Q: The target is a bacterial transposase, or possibly one domain of it: MKEERYHIALDKYDKNIVINALNNLRNRQIQEERPTEPVDELIDKVANAPTRKVKVVPCRCNEER

The starting antibody Fv is: VH: EVQLVESGGGVVQPGGSLRLSCVASGFTFSNYAMNWVRQAPGKGLEWVAFVFVTGRTKYYAESVRGRFTISRDDSKNTVFLQMDSLRPEDTAIYYCAKEGIYSPDGYYINPLGHWGQGTLVTVSS VL: QSALTQPASVSGSPGQSITISCTGTSSDVGLDYKWSWYRQHPGEAPKAIIFDASKRPSGISNRFSGSKFGNTASLTISGLQAEDEADYYCAAYKFPKSVLFGGGTKVTVL

Predicted starting complex, target first:
């Protein structure tokens, strides 16, 4: 069975928010003497995510944002 | 007691290379990101480089990008700064600094909590 | 020039209060602009005295206080003492993990 993967696009501000939230969780884990390895790996994944320019998609007239 | 001891500074000609080391003790080194910060004689502080705990995520000041490489060896409690293509403006005292961890409610920015005493790098012809 | 602007010097008499300002040009970190302050005595390494704009690390006197408003951070030293004579640097986080320092303020105790 193939593993499902989720895809999202993050701009630089989204990326910063995610990394800061993960750092806060990591710091709490250290203070609670809990393992940090899964969070460390996720920080690396987000920090080193490849970039590409994305085309702006026209808004659908009846959708709220 | 947290201690950070830098070494490897010296005098080198422009275009030369140096490798700085910073040996850490008094804390669990593998839990903390490490930084290099420099201070030219009579000048202010300039952040140089950052390496995360895994050793894979690294960031550099624009002034050194492509010339300097930060790395860490957790088995030796040591962070390194490989400096290539050195220029006179790289002349400075180089400090290593440990990431600080404060209460969970207070730190989206990891301050530079502990600093070594520095090692002097002089780049002159 | 540094992107964070501090006065070059500030002076005060013993027992007085002084305030050092630090002004940045933008908030590149998204939600909050987080400030830290470092004190450096001559010939010594810098030491963190304020983080997250207003919080003190363990062992730092409550005579040191920090605040922020807009793109400006302030460090106040109350009850000024001779040992407060030093250089003081503000710093801010800049995306993704860099630290941006101010140019430094020399504090003189008269």
């Amino acid at each position: 069975m193939k593993e499902e993967r989720y895809h999202i696009a993050l701009d630089k501000y989204d990326k910063n928010i995610v990394i800061n939230a993960l750092n806060n969780l990591r710091n709490r884990q250290i203070q609670e003497e809990r393992p940090t390895e899964p969070v460390d790996e996720l920080i690396d994944k987000v920090a080193n995510a490849p970039t590409r320019k994305v085309k702006v998609v026209p808004c659908r007239c009846n959708e709220e944002r | 007691e947290v201690q950070l001891v830098e070494s490897g500074g010296g005098v080198v000609q422009p275009g030369g290379s140096l490798r700085l080391s910073c040996v850490a003790s008094g804390f669990t080194f593998s839990n903390y990101a490490m930084n290099w910060v420099r201070q030219a004689p009579g000048k202010g502080l300039e952040w140089v480089a950052f390496v995360f705990v895994t050793g894979r995520t690294k960031y550099y000041a624009e002034s050194v990008r492509g010339r300097f490489t930060i790395s860490r060896d957790d088995s030796k409690n040591t962070v390194f700064l490989q400096m290539d293509s050195l220029r006179p403006e790289d002349t400075a005292i180089y400090y290593c600094a440990k990431e600080g961890i404060y209460s969970p409610d207070g730190y989206y920015i990891n301050p530079l909590g502990h600093w070594g005493q520095g090692t002097l790098v002089t780049v002159s012809s | 020039q540094s992107a964070l602007t501090q006065p070059a010097s500030v002076s005060g008499s013993p027992g007085q209060s002084i305030t050092i300002s630090c002004t940045g040009t933008s908030s590149d970190v998204g939600l909050d602009y987080k400030w830290s302050w470092y004190r450096q005595h001559p010939g010594e390494a810098p030491k963190a005295i304020i983080f997250d704009a207003s919080k003190r690390p363990s062992g730092i006197s409550n005579r040191f206080s920090g605040s922020k408003f807009g793109n400006t951070a302030s460090l106040t030293i109350s009850g000024l003492q001779a040992e407060d004579e030093a250089d003081y640097y503000c710093a801010a986080y800049k995306f993704p993990k860099s630290v941006l320092f101010g140019g430094g303020t020399k504090v003189t105790v008269l």

A: All structures and binding effects here come from computation, not measurement. Numbering runs sequentially along each chain; H: and L: mark the binder's heavy and light chains, and unprefixed residues are the target's.

Q: Does H:R56V + H:G106R + L:P96L impair binding to the target?

A: No, it improves predicted binding, and this candidate becomes the current lead. In CDR-H2, H:R56 forms salt bridges with E41 and D44, whereas valine simply rests against D44. H:G106 and L:P96 have no steady contacts, but the new arginine grazes Q31 and the leucine meets I19. That hydrophobic contact may help offset the lost salt bridges, though no swap can be credited alone.

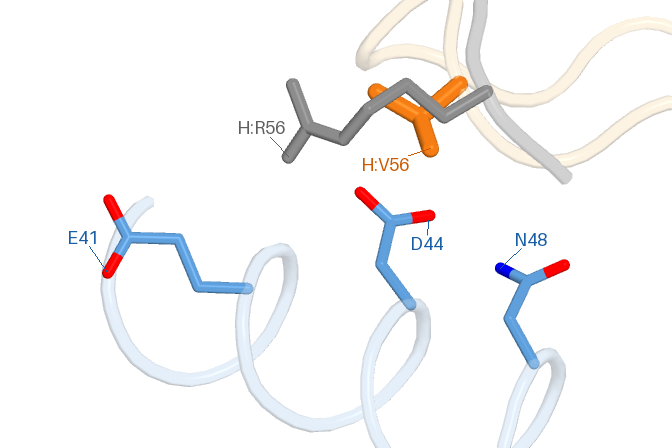
H:R56V beside E41, D44 and N48, with the old side chain gray, the new one orange and target residues blue. Here and below, any dashes link polar atoms that lie close in one sampled model; the text counts only contacts that most of the models share.

Q: Quick sanity check on H:F52D + H:Y107L: gain, loss, or wash?

A: A large predicted loss, with no reliable binding pose. H:F52 lies against R26, D40 and I43, and H:Y107 in CDR-H3 hydrogen-bonds to Q31 through its backbone. Aspartate removes a broad ring and puts negative charge near D40, a plausible cause, although leucine may contribute.

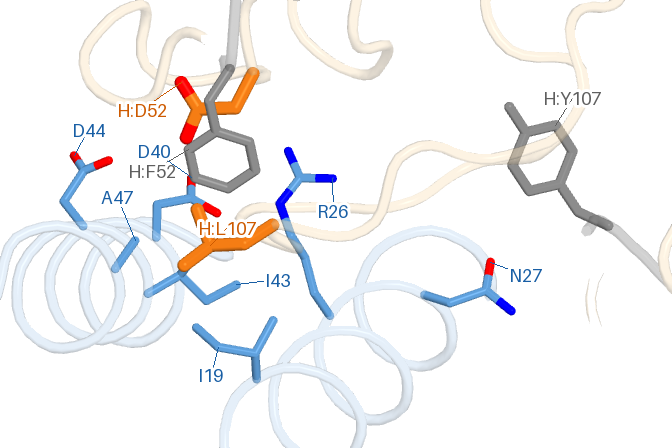
H:F52D + H:Y107L laid onto the earlier pose, with R26, N27, D40 and I43 among the residues drawn.

Q: Should I expect H:F52Y + H:V53D + L:K94F to leave binding intact, or change it?

A: Expect it to change, much for the worse; the prediction finds no convincing placement. In the current lead, H:V53 joins H:F52 against R26 and D40, while L:K94 touches N16. An added hydroxyl may fit poorly there, and aspartate could repel D40, but these effects cannot be separated from the light-chain swap.

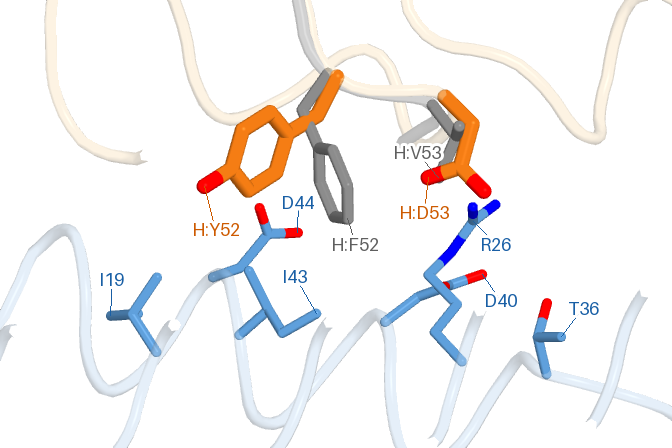
H:F52Y + H:V53D laid onto the earlier pose, near R26, D40 and I43.

Q: Is the H:V53Y + H:Y107S + L:D32H variant predicted to strengthen or weaken binding?

A: Predicted to weaken it greatly, leaving the pose uncertain. Tyrosine is much bulkier than the valine beside R26 and D40, serine removes the ring at H:107, and L:D32 has no steady contact to lose. Crowding at H:53 is one possible explanation.

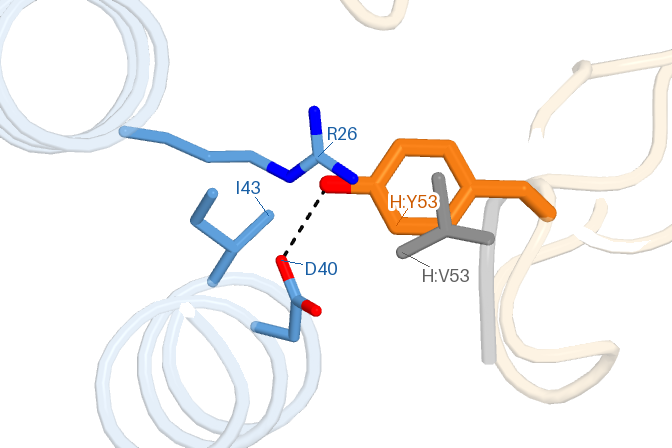
H:V53Y beside R26, D40 and I43.

Q: Might you tell me if H:V53W makes this a weaker binder?

A: Yes, a far weaker one by prediction, again without a dependable pose. This swap stands alone, so changing H:V53 is enough to upset the modelled interface. The spot against R26 and D40 seems to suit a compact, uncharged side chain, which also fits the aspartate and tyrosine candidates.

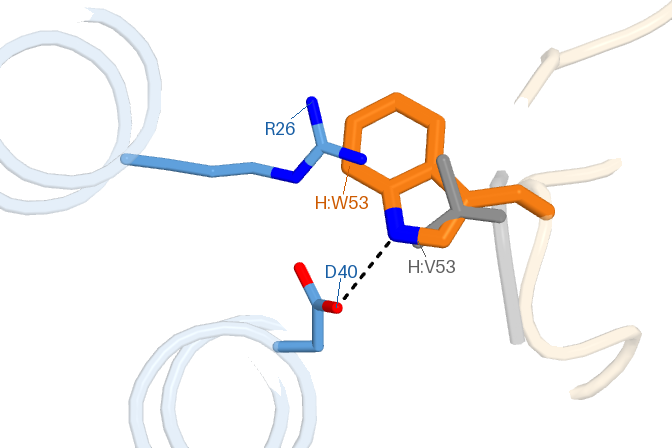
H:V53W beside R26 and D40.

Q: Consider H:I109L. Does it raise, lower, or preserve binding?

A: It raises predicted binding and becomes the current lead, keeping the earlier three swaps. Both isoleucine and leucine at this CDR-H3 position sit against N27, but H:Y32 now also meets I30. Moving the side-chain branch outward may let neighboring loops settle more closely on the target.

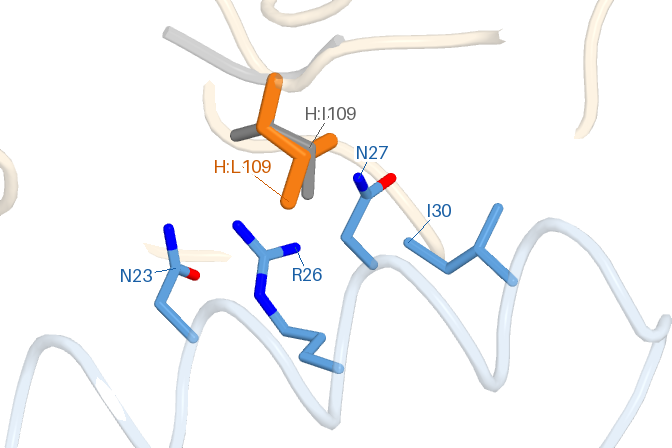
H:I109L with N23, R26, N27 and I30.

Q: Does H:T54P impair binding?

A: Yes, predicted binding is impaired. H:T54 nestles against D40 and D44 and hydrogen-bonds to D44. Proline, which cannot donate a hydrogen bond, only brushes D44, and H:V56 loses its contact there too. New contacts from H:Y107 to I30 and H:L109 to R26 apparently do not compensate.

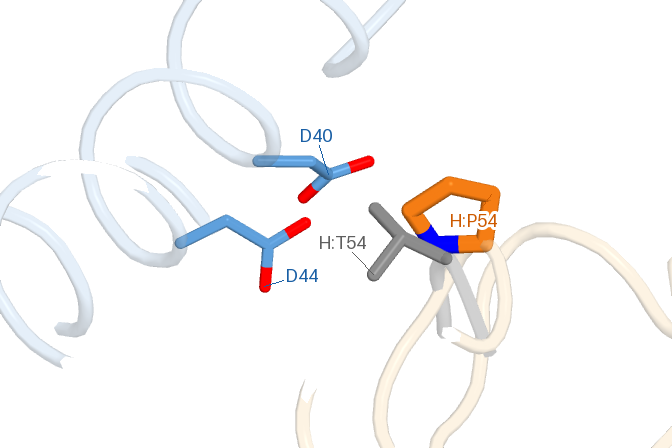
H:T54P beside D40 and D44.

Q: A quick check on H:F52L + H:E99D + L:L96W: gain, loss, or wash?

A: A heavy computed loss, with no trustworthy pose. Leucine removes the ring against R26, D40 and I43; aspartate shortens the side chain that forms a salt bridge with R26; and tryptophan adds bulk beside I19. Any of these could disturb the fit.

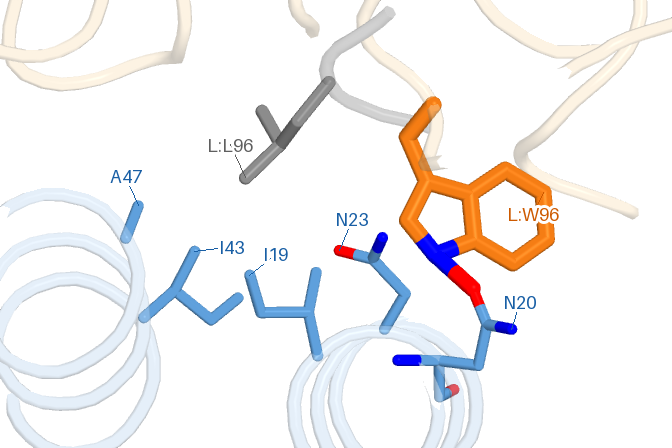
L:L96W with I19, N20, N23, I43 and A47.

Q: Should I expect H:Y32V + H:V53I + H:T57D to leave binding intact, or change it?

A: Expect a change, sharply for the worse, with the modelled pose unresolved. H:Y32 covers I30, H:V53 touches D40, and H:T57 hydrogen-bonds to D44 and N48. Aspartate would replace that hydroxyl with a negative charge near D44, while valine may fall short of I30. Whether isoleucine alone would fit at H:53 remains open.

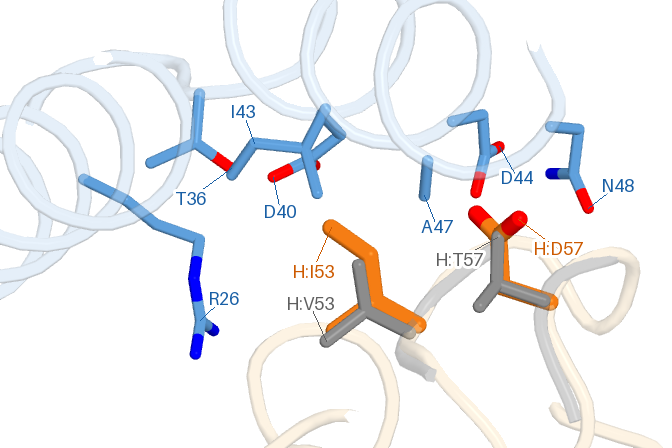
H:V53I + H:T57D laid onto the earlier pose, near R26, D40, D44 and N48.

Q: Is L:F95L + L:L96I predicted to strengthen or weaken binding?

A: Predicted to strengthen it, and both swaps join the current lead. Before, L:F95 contacts I19, N23 and I43, while L:L96 reaches only I19. Now L:I96 takes over the phenylalanine's partners, and L:L95 lies against N20 and N23.

CDR-L1 also engages: L:D28 gains a salt bridge with K12 and a hydrogen bond to Y13, and L:D32 leans on Y13. H:Y107 loses its backbone bond to Q31. Together, the swaps seem to reseat the light chain more favorably.

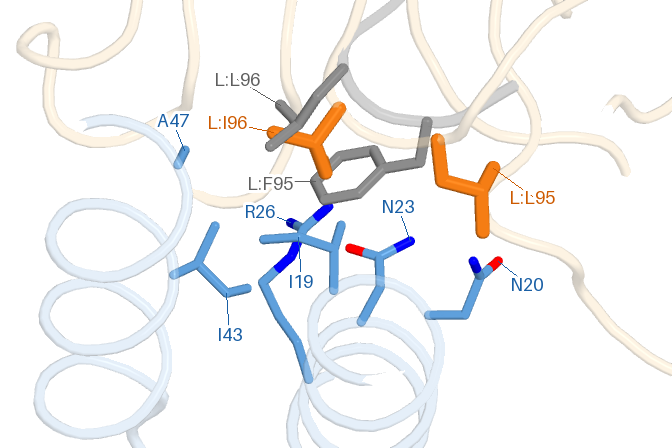
L:F95L + L:L96I near I19, N20, N23 and I43.

Q: Could you tell me whether L:L95V makes this a weaker binder?

A: Not weaker, just about equivalent in the prediction, so the current lead stays. Valine keeps leucine's contacts with N20 and N23 and adds I19, while L:D32 loses a backbone hydrogen bond to N16. Either aliphatic side chain appears to serve.

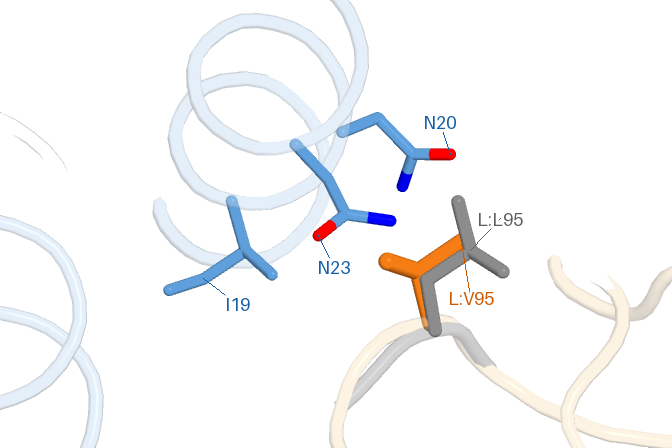
L:L95V with I19, N20 and N23.

Q: Consider H:N31F + L:L95S. Does it raise, lower, or preserve binding?

A: It lowers predicted binding greatly, and no credible pose emerges. H:N31 in CDR-H1 touches I30 and makes a backbone hydrogen bond to R26. Phenylalanine could keep that bond in principle, but its bulk might displace the loop. Serine, meanwhile, offers less surface to N20 and N23. Either or both may be responsible.

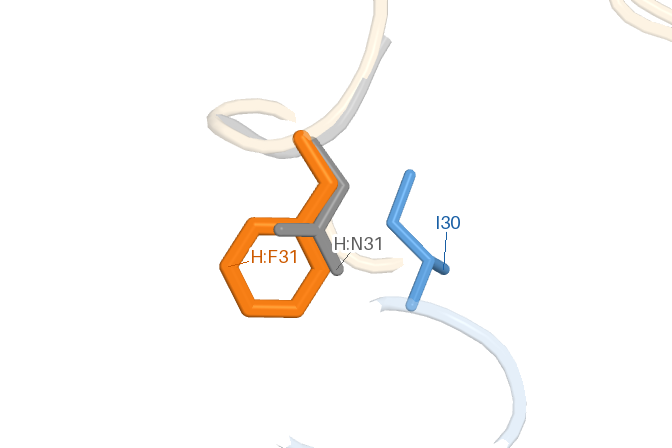
H:N31F laid onto the earlier pose, beside I30.

Q: Does L:D32Q impair binding?

A: No; predicted binding is left essentially intact, and the swap is not carried forward. Glutamine keeps aspartate's contact with Y13 and its backbone bond to N16, and adds a further hydrogen bond to N16. However, L:D28 loses its bond to Y13, so the changes may cancel.

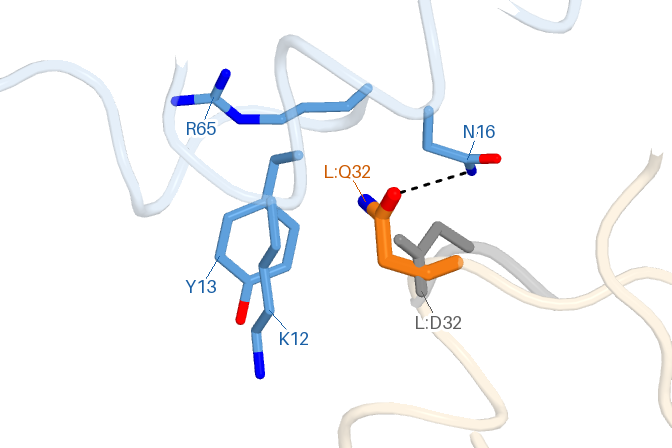
L:D32Q with K12, Y13, N16 and R65.

Q: And L:L31K + L:I96V: gain, loss, or wash?

A: A predicted wash, leaving the current lead in place. Lysine reaches Y13, where L:L31 has no steady contact. Valine keeps isoleucine's hold on I19 and I43 but no longer touches N23. The changes may offset each other, or each may matter little.

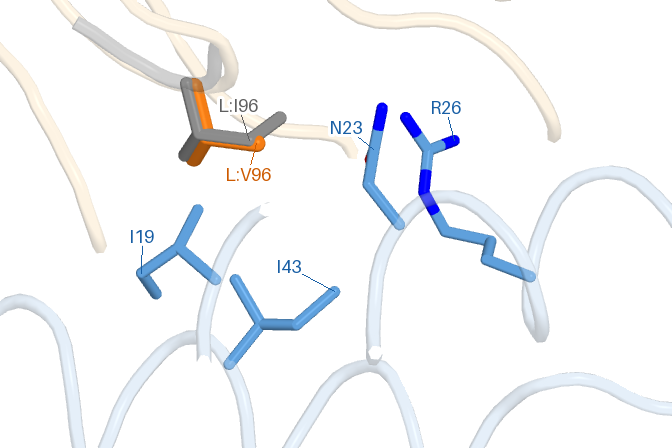
L:I96V with I19, N23, R26 and I43.

Q: Should I expect H:Y107W + L:D28Q + L:K94R to leave binding intact, or change it?

A: Expect it to change for the worse. Tryptophan keeps tyrosine's backbone bond to N27 and trades its resting contact with Q31 for a backbone bond. Arginine meets N16 more fully than lysine does. But L:Q28 loses aspartate's salt bridge with K12 and hydrogen bond to Y13, and L:D32 lets go of Y13 and N16. That loosening of CDR-L1 is the likeliest explanation, though no swap is isolated.

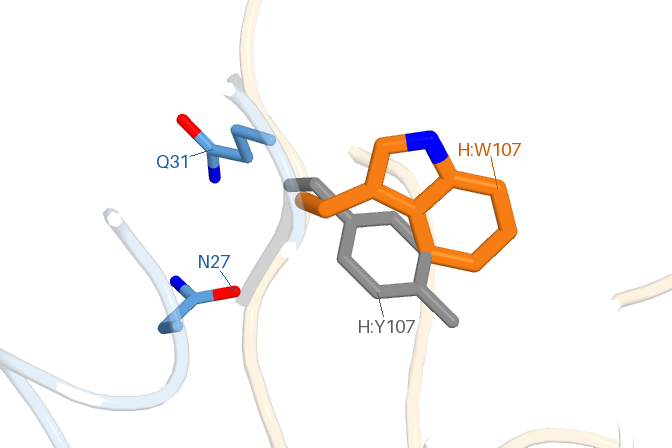
H:Y107W beside N27 and Q31.

Q: Which design comes out best overall?

A: The one carrying H:R56V + H:G106R + H:I109L + L:F95L + L:P96I. It is predicted to bind far better than the starting design, with a confidently modelled interface.

Its sequence is: VH: EVQLVESGGGVVQPGGSLRLSCVASGFTFSNYAMNWVRQAPGKGLEWVAFVFVTGVTKYYAESVRGRFTISRDDSKNTVFLQMDSLRPEDTAIYYCAKEGIYSPDRYYLNPLGHWGQGTLVTVSS VL: QSALTQPASVSGSPGQSITISCTGTSSDVGLDYKWSWYRQHPGEAPKAIIFDASKRPSGISNRFSGSKFGNTASLTISGLQAEDEADYYCAAYKLIKSVLFGGGTKVTVL

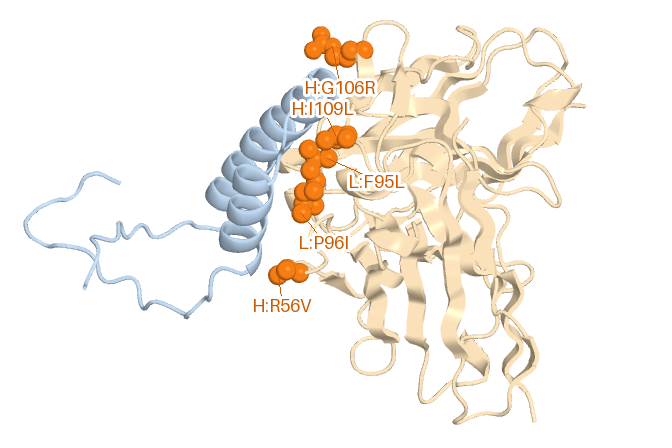
The whole final complex, with the target pale blue, the binder pale orange and side chains that differ from the start as orange spheres.

Q: What does this target want from a binder?

A: The predictions favor a close fit along its helices. Around R26, D40 and I43, keep phenylalanine at H:52, compact valine at H:53 and glutamate at H:99 to pair with R26. Around D44 and N48, they favor uncharged hydrogen-bond donors, the threonines at H:54 and H:57; a positive charge at H:56 appears dispensable. H:N31 and H:Y32 cover I30, while H:Y107 and leucine at H:109 meet N27.

On the light chain, they favor modest aliphatic side chains at L:95 and L:96, facing I19, N20, N23 and I43, and aspartate at L:28 for K12 and Y13. L:32 accepts aspartate or glutamine. L:K97 remains near the like-charged K15, a possible weakness that is untested.

The clearest things to avoid are tryptophan at H:53 and proline at H:54. Combined swaps also suggest caution about replacing H:F52, placing acids near D40 or D44, adding large rings at H:31 or L:96, or removing the charge at L:28.